The target was a DNA-binding protein from Sinorhizobium, or possibly one domain of it: MMKLTDVRNRKSTTEVAALVNERMAHFNQQGLYGAEVYDALSTDTELPMQLETADIEGISGDTPVALKFRRHRGQPPPFLKLSGKRVVYPRFEYFQWLKDRYVSRTSKKAAEDYTRTAAE

The starting binder was a nanobody, numbered here sequentially rather than by an antibody scheme: QVQLQESGGGLVQAGGSLRLSCAASGTTLSNDIVGWYRQAPGKQREWVAGITASGNAYYADFVKGRFTISRDNAKNTVFLQMNSLKPEDTAVYYCNRRILRRGFDDAPWGKGTQVTVSS

A model of the two together, with the target as the first chain:
Amino acid sequence: MMKLTDVRNRKSTTEVAALVNERMAHFNQQGLYGAEVYDALSTDTELPMQLETADIEGISGDTPVALKFRRHRGQPPPFLKLSGKRVVYPRFEYFQWLKDRYVSRTSKKAAEDYTRTAAE
Amino acid sequence: QVQLQESGGGLVQAGGSLRLSCAASGTTLSNDIVGWYRQAPGKQREWVAGITASGNAYYADFVKGRFTISRDNAKNTVFLQMNSLKPEDTAVYYCNRRILRRGFDDAPWGKGTQVTVSS
């Protein structure tokens, strides 16, 4: 049963995003947390080797528009242009990028890095 | 060439249950991610559930705990247990191997199995 607000704002989780989120939970159950989970996901053979922008939105919340702006500005994460206008993100580099951005404690220095990255 | 055959569909009243089977011939499914998909008339095929080679199950949001995907490698078969069925679940159901390791799906679709849920 779907709430009216859910219909208006819902973004369907893609098959790949649902898989990634379940694999993340799987690693959490094995005792991996924080940056260790992203490291494990980057080499997880049960995941596709490349991710599409819709998949990424379901994983980290980065919207297709935000990812487009990062590509235009030459900012990570790395990507591949396929034929036409299709763009994919290699799994290893995407999750290593998330690992590098993980903040394990809140401090002025870590918050400043996070704010600078989010503003771009 | 891998051939997948769906079975177990039928007519059931709302609130009822069905168990679908996806049997493979020509290869084993044990190393593949297998997904269940459905297509209602006039709509695009949509993903329902998946199960990894290691048995890790994952589901579309609309399933909400009503369906359970499982695999039996000895029988080379993947199952979809569907409970608390609703008229909205009426569709042709398909299984397919996902070559998600490369980010593409090349595997051909079978004929599917019809599920009809009456109110």

The site combined a helical surface of the target, bearing E15, V16, A18, L19, E22 and R23, with loop residues including E46, L47 and P48. The nanobody's framework residues Y37 and W47 met the helix, CDR2 spanned helix and loop, and CDR3 reached target E15 and P48. All structures and binding changes described here were computed, not observed. Each variant was compared with its parent sequence, the best design up to that point.

A53R/R98H/L100M altered a residue whose backbone hydrogen-bonded to target E46, an arginine salt-bridged to E15 and a leucine resting on P48. The variant was predicted to bind more weakly. R53 added a bond to the target's T45 backbone, but H98 offered E15 only a hydrogen bond and M100 made no lasting contact. The losses probably outweighed the gain.

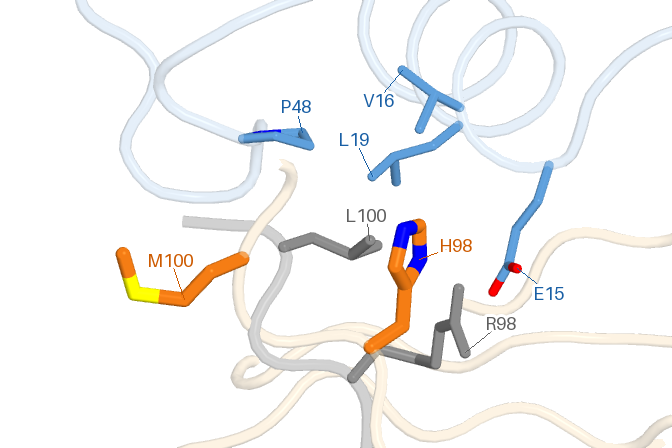
L100M and R98H are shown near target E15, V16, L19 and P48, with old side chains gray, new ones orange and target residues blue. Only one of the repeated predictions is pictured each time, with dashes for its possible hydrogen bonds; the discussion ignores those that don't recur across predictions.

S54T/G103R replaced a serine bonded to target E46 through both backbone and side chain, and a glycine grazing P48 and Q50. The pair was expected to hurt badly. The binder could not be placed reliably, leaving the cause unclear.

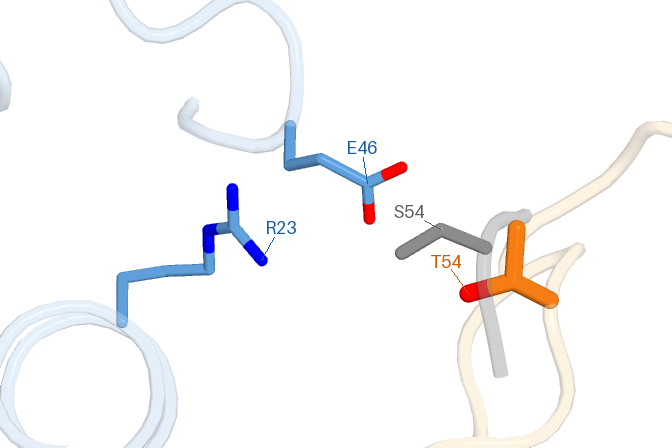
S54T is shown with target R23 and E46.

D32Y/S54T combined the same serine mutation with one at a CDR1 position lacking stable contact. This was computed to be unfavorable. Y32 stayed unengaged, T54 only brushed target E46, and the binder's T52 and N56 lost their bonds to E46 and R23, respectively. In this pose, threonine's extra methyl may have disturbed CDR2.

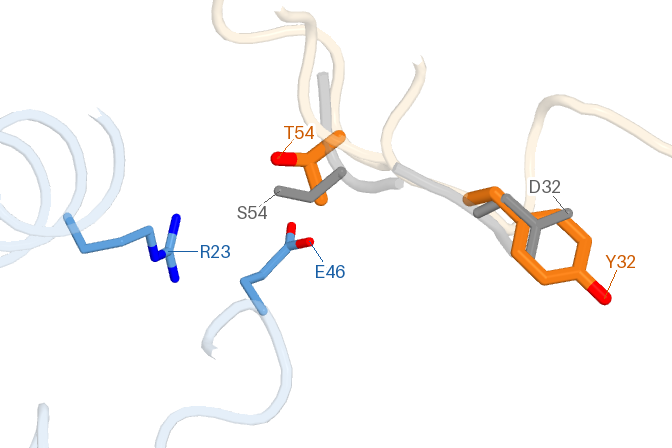
S54T and D32Y appear with target R23 and E46.

In T52N/L100Y/R101L, the original residues had bonded to target E46, leaned on P48 and skimmed M49, respectively. A weaker binder was expected. N52 kept a bond to E46 and Y100 still met P48, but packing at position 52 disappeared, as did the bonds from binder A53 and N56. A poorer CDR2 fit was a plausible cause.

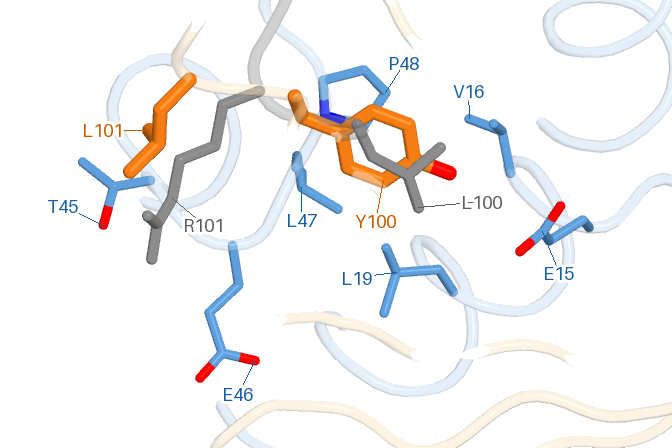
L100Y and R101L appear with target E15, V16, L19 and T45 through P48.

R98E/R101Y changed the arginine paired with target E15 and another lying loosely by M49. It was predicted to be very harmful. No dependable pose emerged, although replacing a salt bridge with two neighboring carboxylates would be likely to cause repulsion.

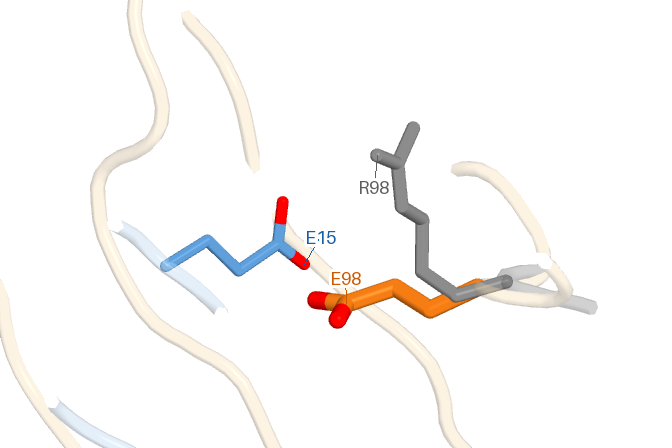
R98E is laid onto the parent's pose beside target E15.

Y58L/R101H replaced a tyrosine lying across target E15, A18, L19 and E22, along with the arginine near M49. The variant was predicted to bind more weakly. H101 settled against M49 and binder W47 reached target T13, but L58 lost E15, and binder T52 and A53 released E46. The broad ring may have helped position the rest of CDR2.

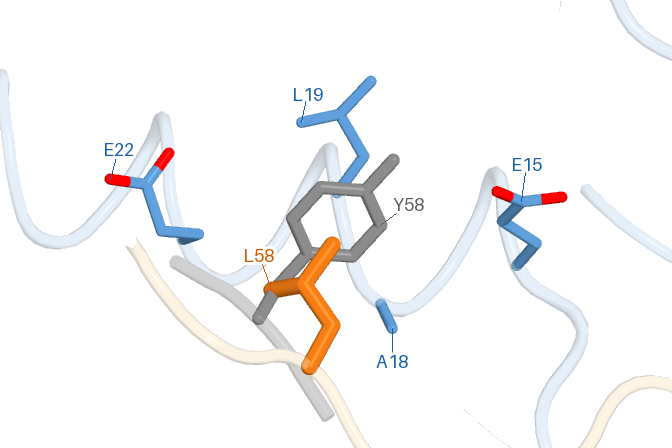
Y58L is drawn with target E15, A18, L19 and E22.

N56S/Y58H changed that tyrosine and an asparagine that touched target E22 and bonded to R23. The result was computed to be strongly unfavorable. There was no trustworthy structure to inspect, but two smaller, polar side chains would probably cover the helix poorly.

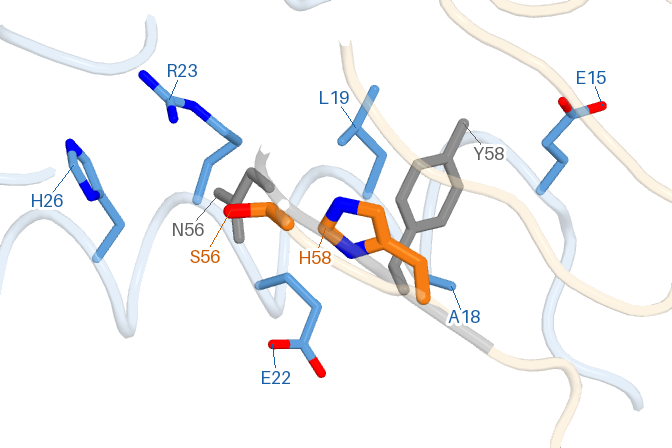
Y58H and N56S are drawn with target E15, A18, L19, E22, R23 and H26.

Y58K/L100P exchanged the ring on the target helix and the leucine on P48. A far weaker binder was expected, and its placement was uncertain. Lysine may have brought charge onto the target's nonpolar A18 and L19, or proline may have distorted CDR3.

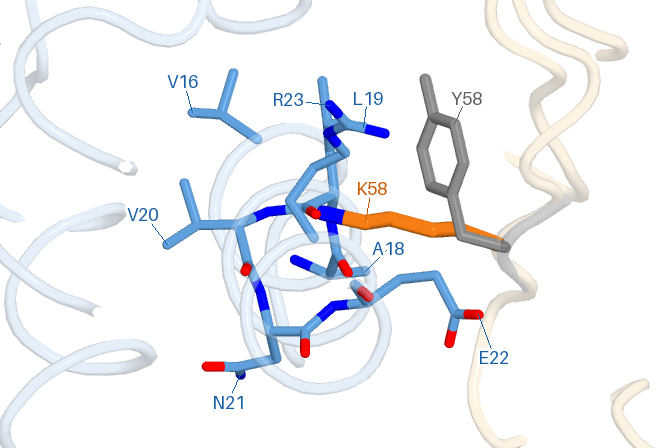
Y58K is overlaid on the parent's pose with target V16 and A18 through R23.

A53S/A57P/Y58F altered the alanine whose backbone bonded to target E46, another just touching E22, and the tyrosine on the helix. This variant was predicted to bind more tightly and became the parent sequence. The pose shifted: S53 hydrogen-bonded to E46 and F58 lay on A18 and L19, while binder T52 and N56 lost their bonds to E46 and R23. A hydroxyl by the carboxylate, a nonpolar ring on the helix or a proline-stiffened loop could each have contributed.

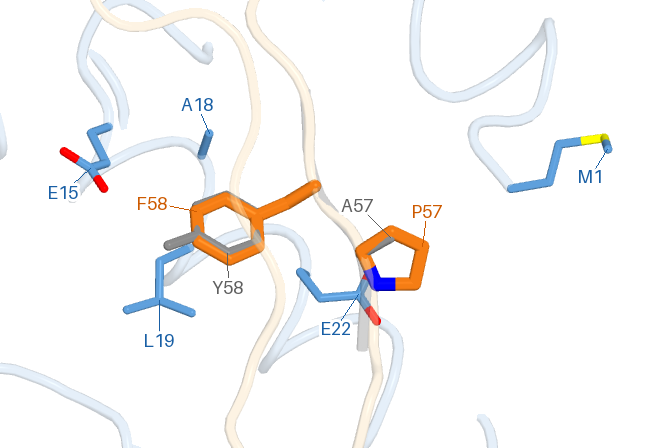
Y58F and A57P appear with target M1, E15, A18, L19 and E22, the old binder laid onto the new pose.

I33V/G103R shortened a CDR1 side chain resting against target E46 and replaced a glycine that now had no stable contact. The pair was expected to help and was carried forward. The binder shifted again, with V33 only grazing E46 and R103 holding no lasting contact. These contacts did not explain the gain, though they were enough to show that R103 had formed no steady salt bridge.

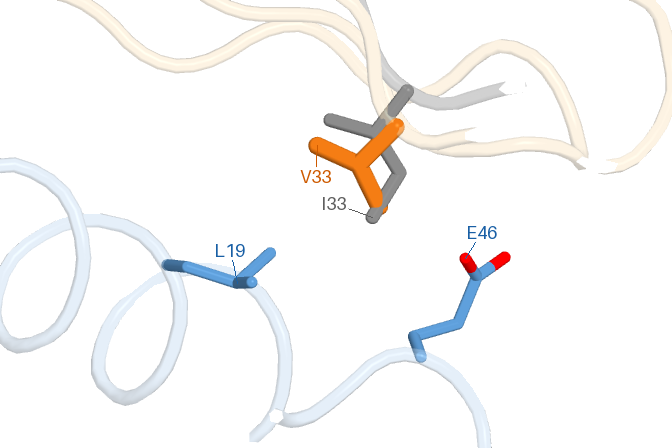
I33V is shown beside target L19 and E46.

T52L/I99L/F104Y replaced a threonine against target E46, an isoleucine against E15, V16 and L19, and an unengaged phenylalanine. Much weaker binding was predicted. L52 gained L19, but L99 left the helix, Y104 found no partner, binder S53 lost its backbone bond to E46, and N56 no longer rested on E22. Bulk at position 52 may have displaced CDR2, compounding the loss in CDR3.

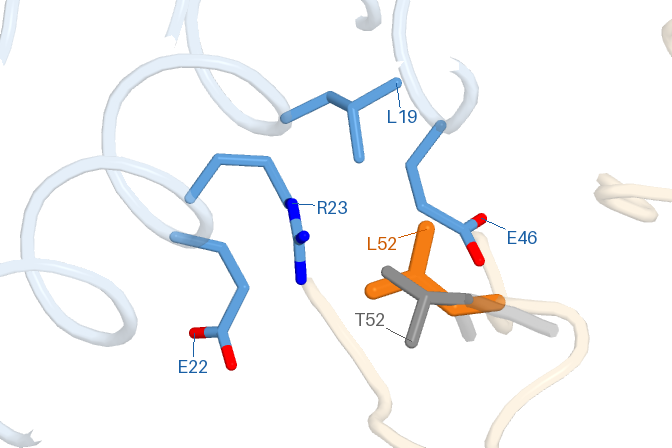
T52L is shown with target L19, E22, R23 and E46.

S54T/F104E changed the serine doubly bonded to target E46 and the same unengaged phenylalanine. It was computed to be favorable and became the parent sequence. T54 merely brushed E46 and E104 made no persistent contact, so the interface gave no clear reason. Having appeared in two earlier setbacks, S54T perhaps depended on the pose or on its accompanying mutations.

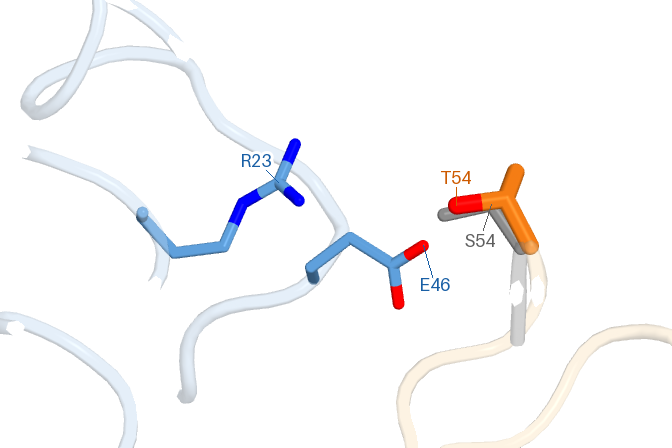
S54T is drawn beside target R23 and E46.

F58K/I99M replaced the ring on target A18, L19 and E22 and the isoleucine on E15, V16 and L19. This was expected to hurt severely, and no reliable complex resulted. As with Y58K, a charge facing the helix's nonpolar patch was a likely contributor.

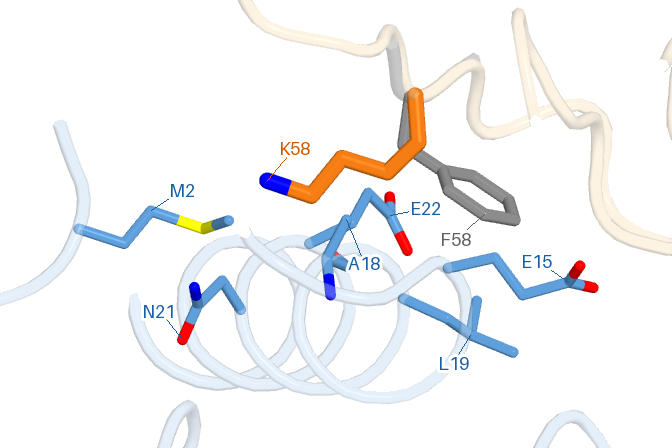
F58K is laid onto the parent's pose with target M2, E15, A18, L19, N21 and E22.

T54K/L100V/R102L changed a light contact with target E46, a leucine against L47 and P48, and a light contact with Q50. The combination was predicted to be harmful. K54 made a backbone bond to E46 and L102 settled on Q50, but V100 scarcely reached P48. Lost hydrophobic coverage of the loop may have cost more than the new contacts returned.

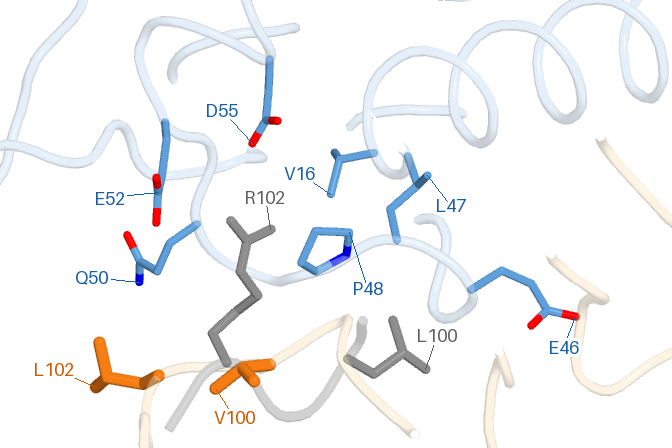
L100V and R102L appear with target V16, E46, L47, P48, Q50, E52 and D55.

F58L/Y59R replaced the ring on the helix and a neighbor that skimmed target A18. The variant was expected to be a much weaker binder. L58 reached the same residues as the ring, R59 held no contact, and binder D61 gained a bond to target T13. However, E46 lost its packing with binder T52 and its bond to the S53 backbone, again suggesting that the ring supported CDR2.

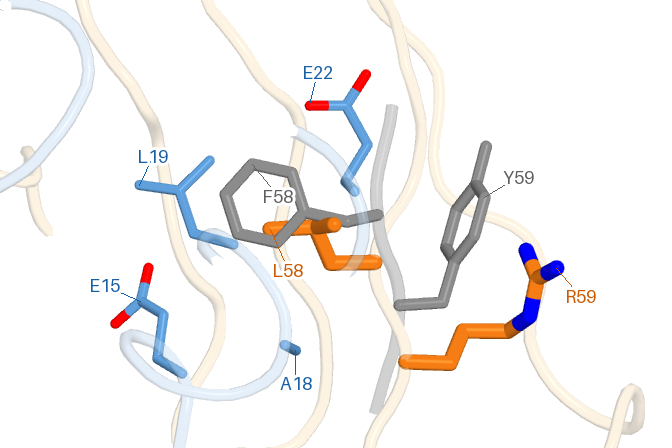
F58L and Y59R appear with target E15, A18, L19 and E22.

V33I/F58L paired that ring mutation with a reversion of the valine now resting on target E46. It was computed to be highly unfavorable. I33 met target L19 instead, and although L58 kept the helix contacts, the same T52 and S53 interactions vanished. Every variant with leucine at 58 had thus lost contacts with E46, which implicated the leucine without isolating it.

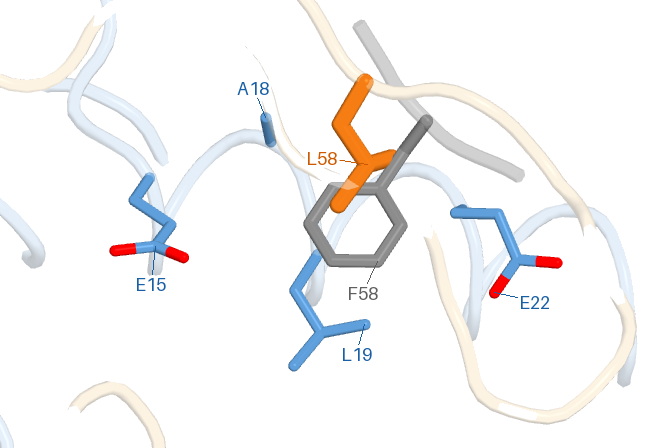
F58L is shown with target E15, A18, L19 and E22.

I99L/L100V changed the CDR3 pair that covered target E15, V16 and L19 on the helix and L47 and P48 on the loop. It was predicted to be harmless but no improvement, so the parent sequence stayed. L99 retained only E15, and V100 just grazed E46. The thinner contacts did not account for this tolerance, but it suggested some latitude among aliphatic side chains here.

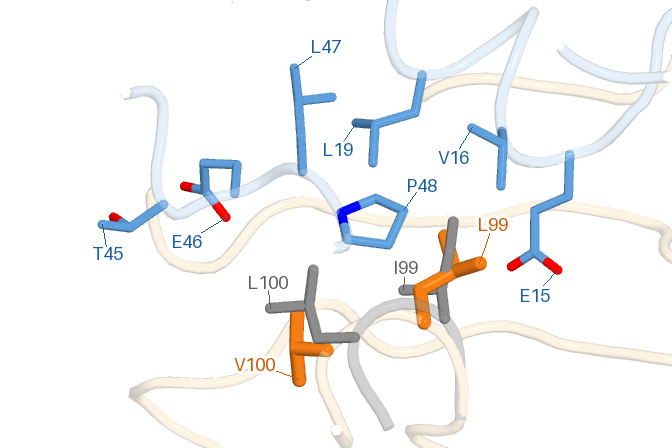
I99L and L100V are drawn with target E15, V16, L19 and T45 through P48.

S53L/I99L replaced a serine holding target E46 by backbone and side chain, together with the isoleucine on the helix. Weaker binding was predicted. L53 kept the backbone bond and lay against E46, while L99 again held only E15. Binder D61 gained a bond to target T13, but T52 lost E46 and F58 lost E22. Since I99L had been tolerated alongside L100V, the missing hydroxyl was the likelier cause.

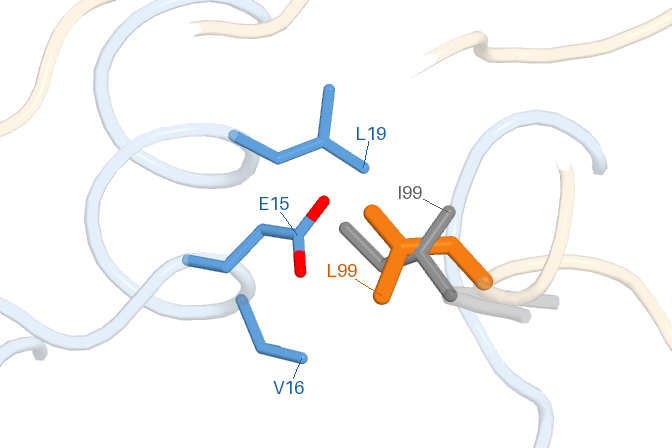
I99L is shown with target E15, V16 and L19.

The best design carried I33V/A53S/S54T/A57P/Y58F/G103R/F104E, had a confidently modelled interface and was predicted to bind far more tightly than the start: QVQLQESGGGLVQAGGSLRLSCAASGTTLSNDVVGWYRQAPGKQREWVAGITSTGNPFYADFVKGRFTISRDNAKNTVFLQMNSLKPEDTAVYYCNRRILRRREDDAPWGKGTQVTVSS

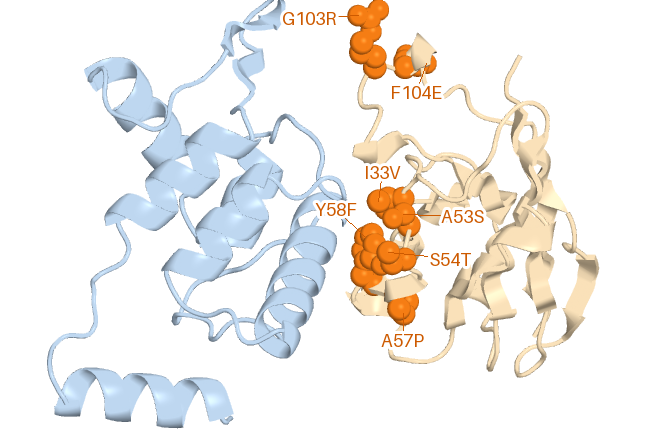
The whole final complex shows the target in pale blue and the binder in pale orange, with side chains that differ from the start as orange spheres.

The predictions favored a binder that covered the target's nonpolar helix patch while offering hydrogen bonds to the surrounding glutamates. On the helix, this meant a nonpolar aromatic ring at binder position 58 over A18 and L19, an aliphatic residue at 99 by V16 and L19, and N56 bonded to E22. Binder Y37 and W47 also held target E15, though neither was varied. At target E46, the favored arrangement was a small hydrogen-bond donor at 53 flanked by compact V33 and T52, with binder L100 covering nearby L47 and P48.

The predictions argued against lysine, histidine or leucine at 58, larger residues at 52 or 53, and replacing R98, especially with an acid, even though its salt bridge was not among the final contacts. Because mutations always came in groups, each preference remained an inference.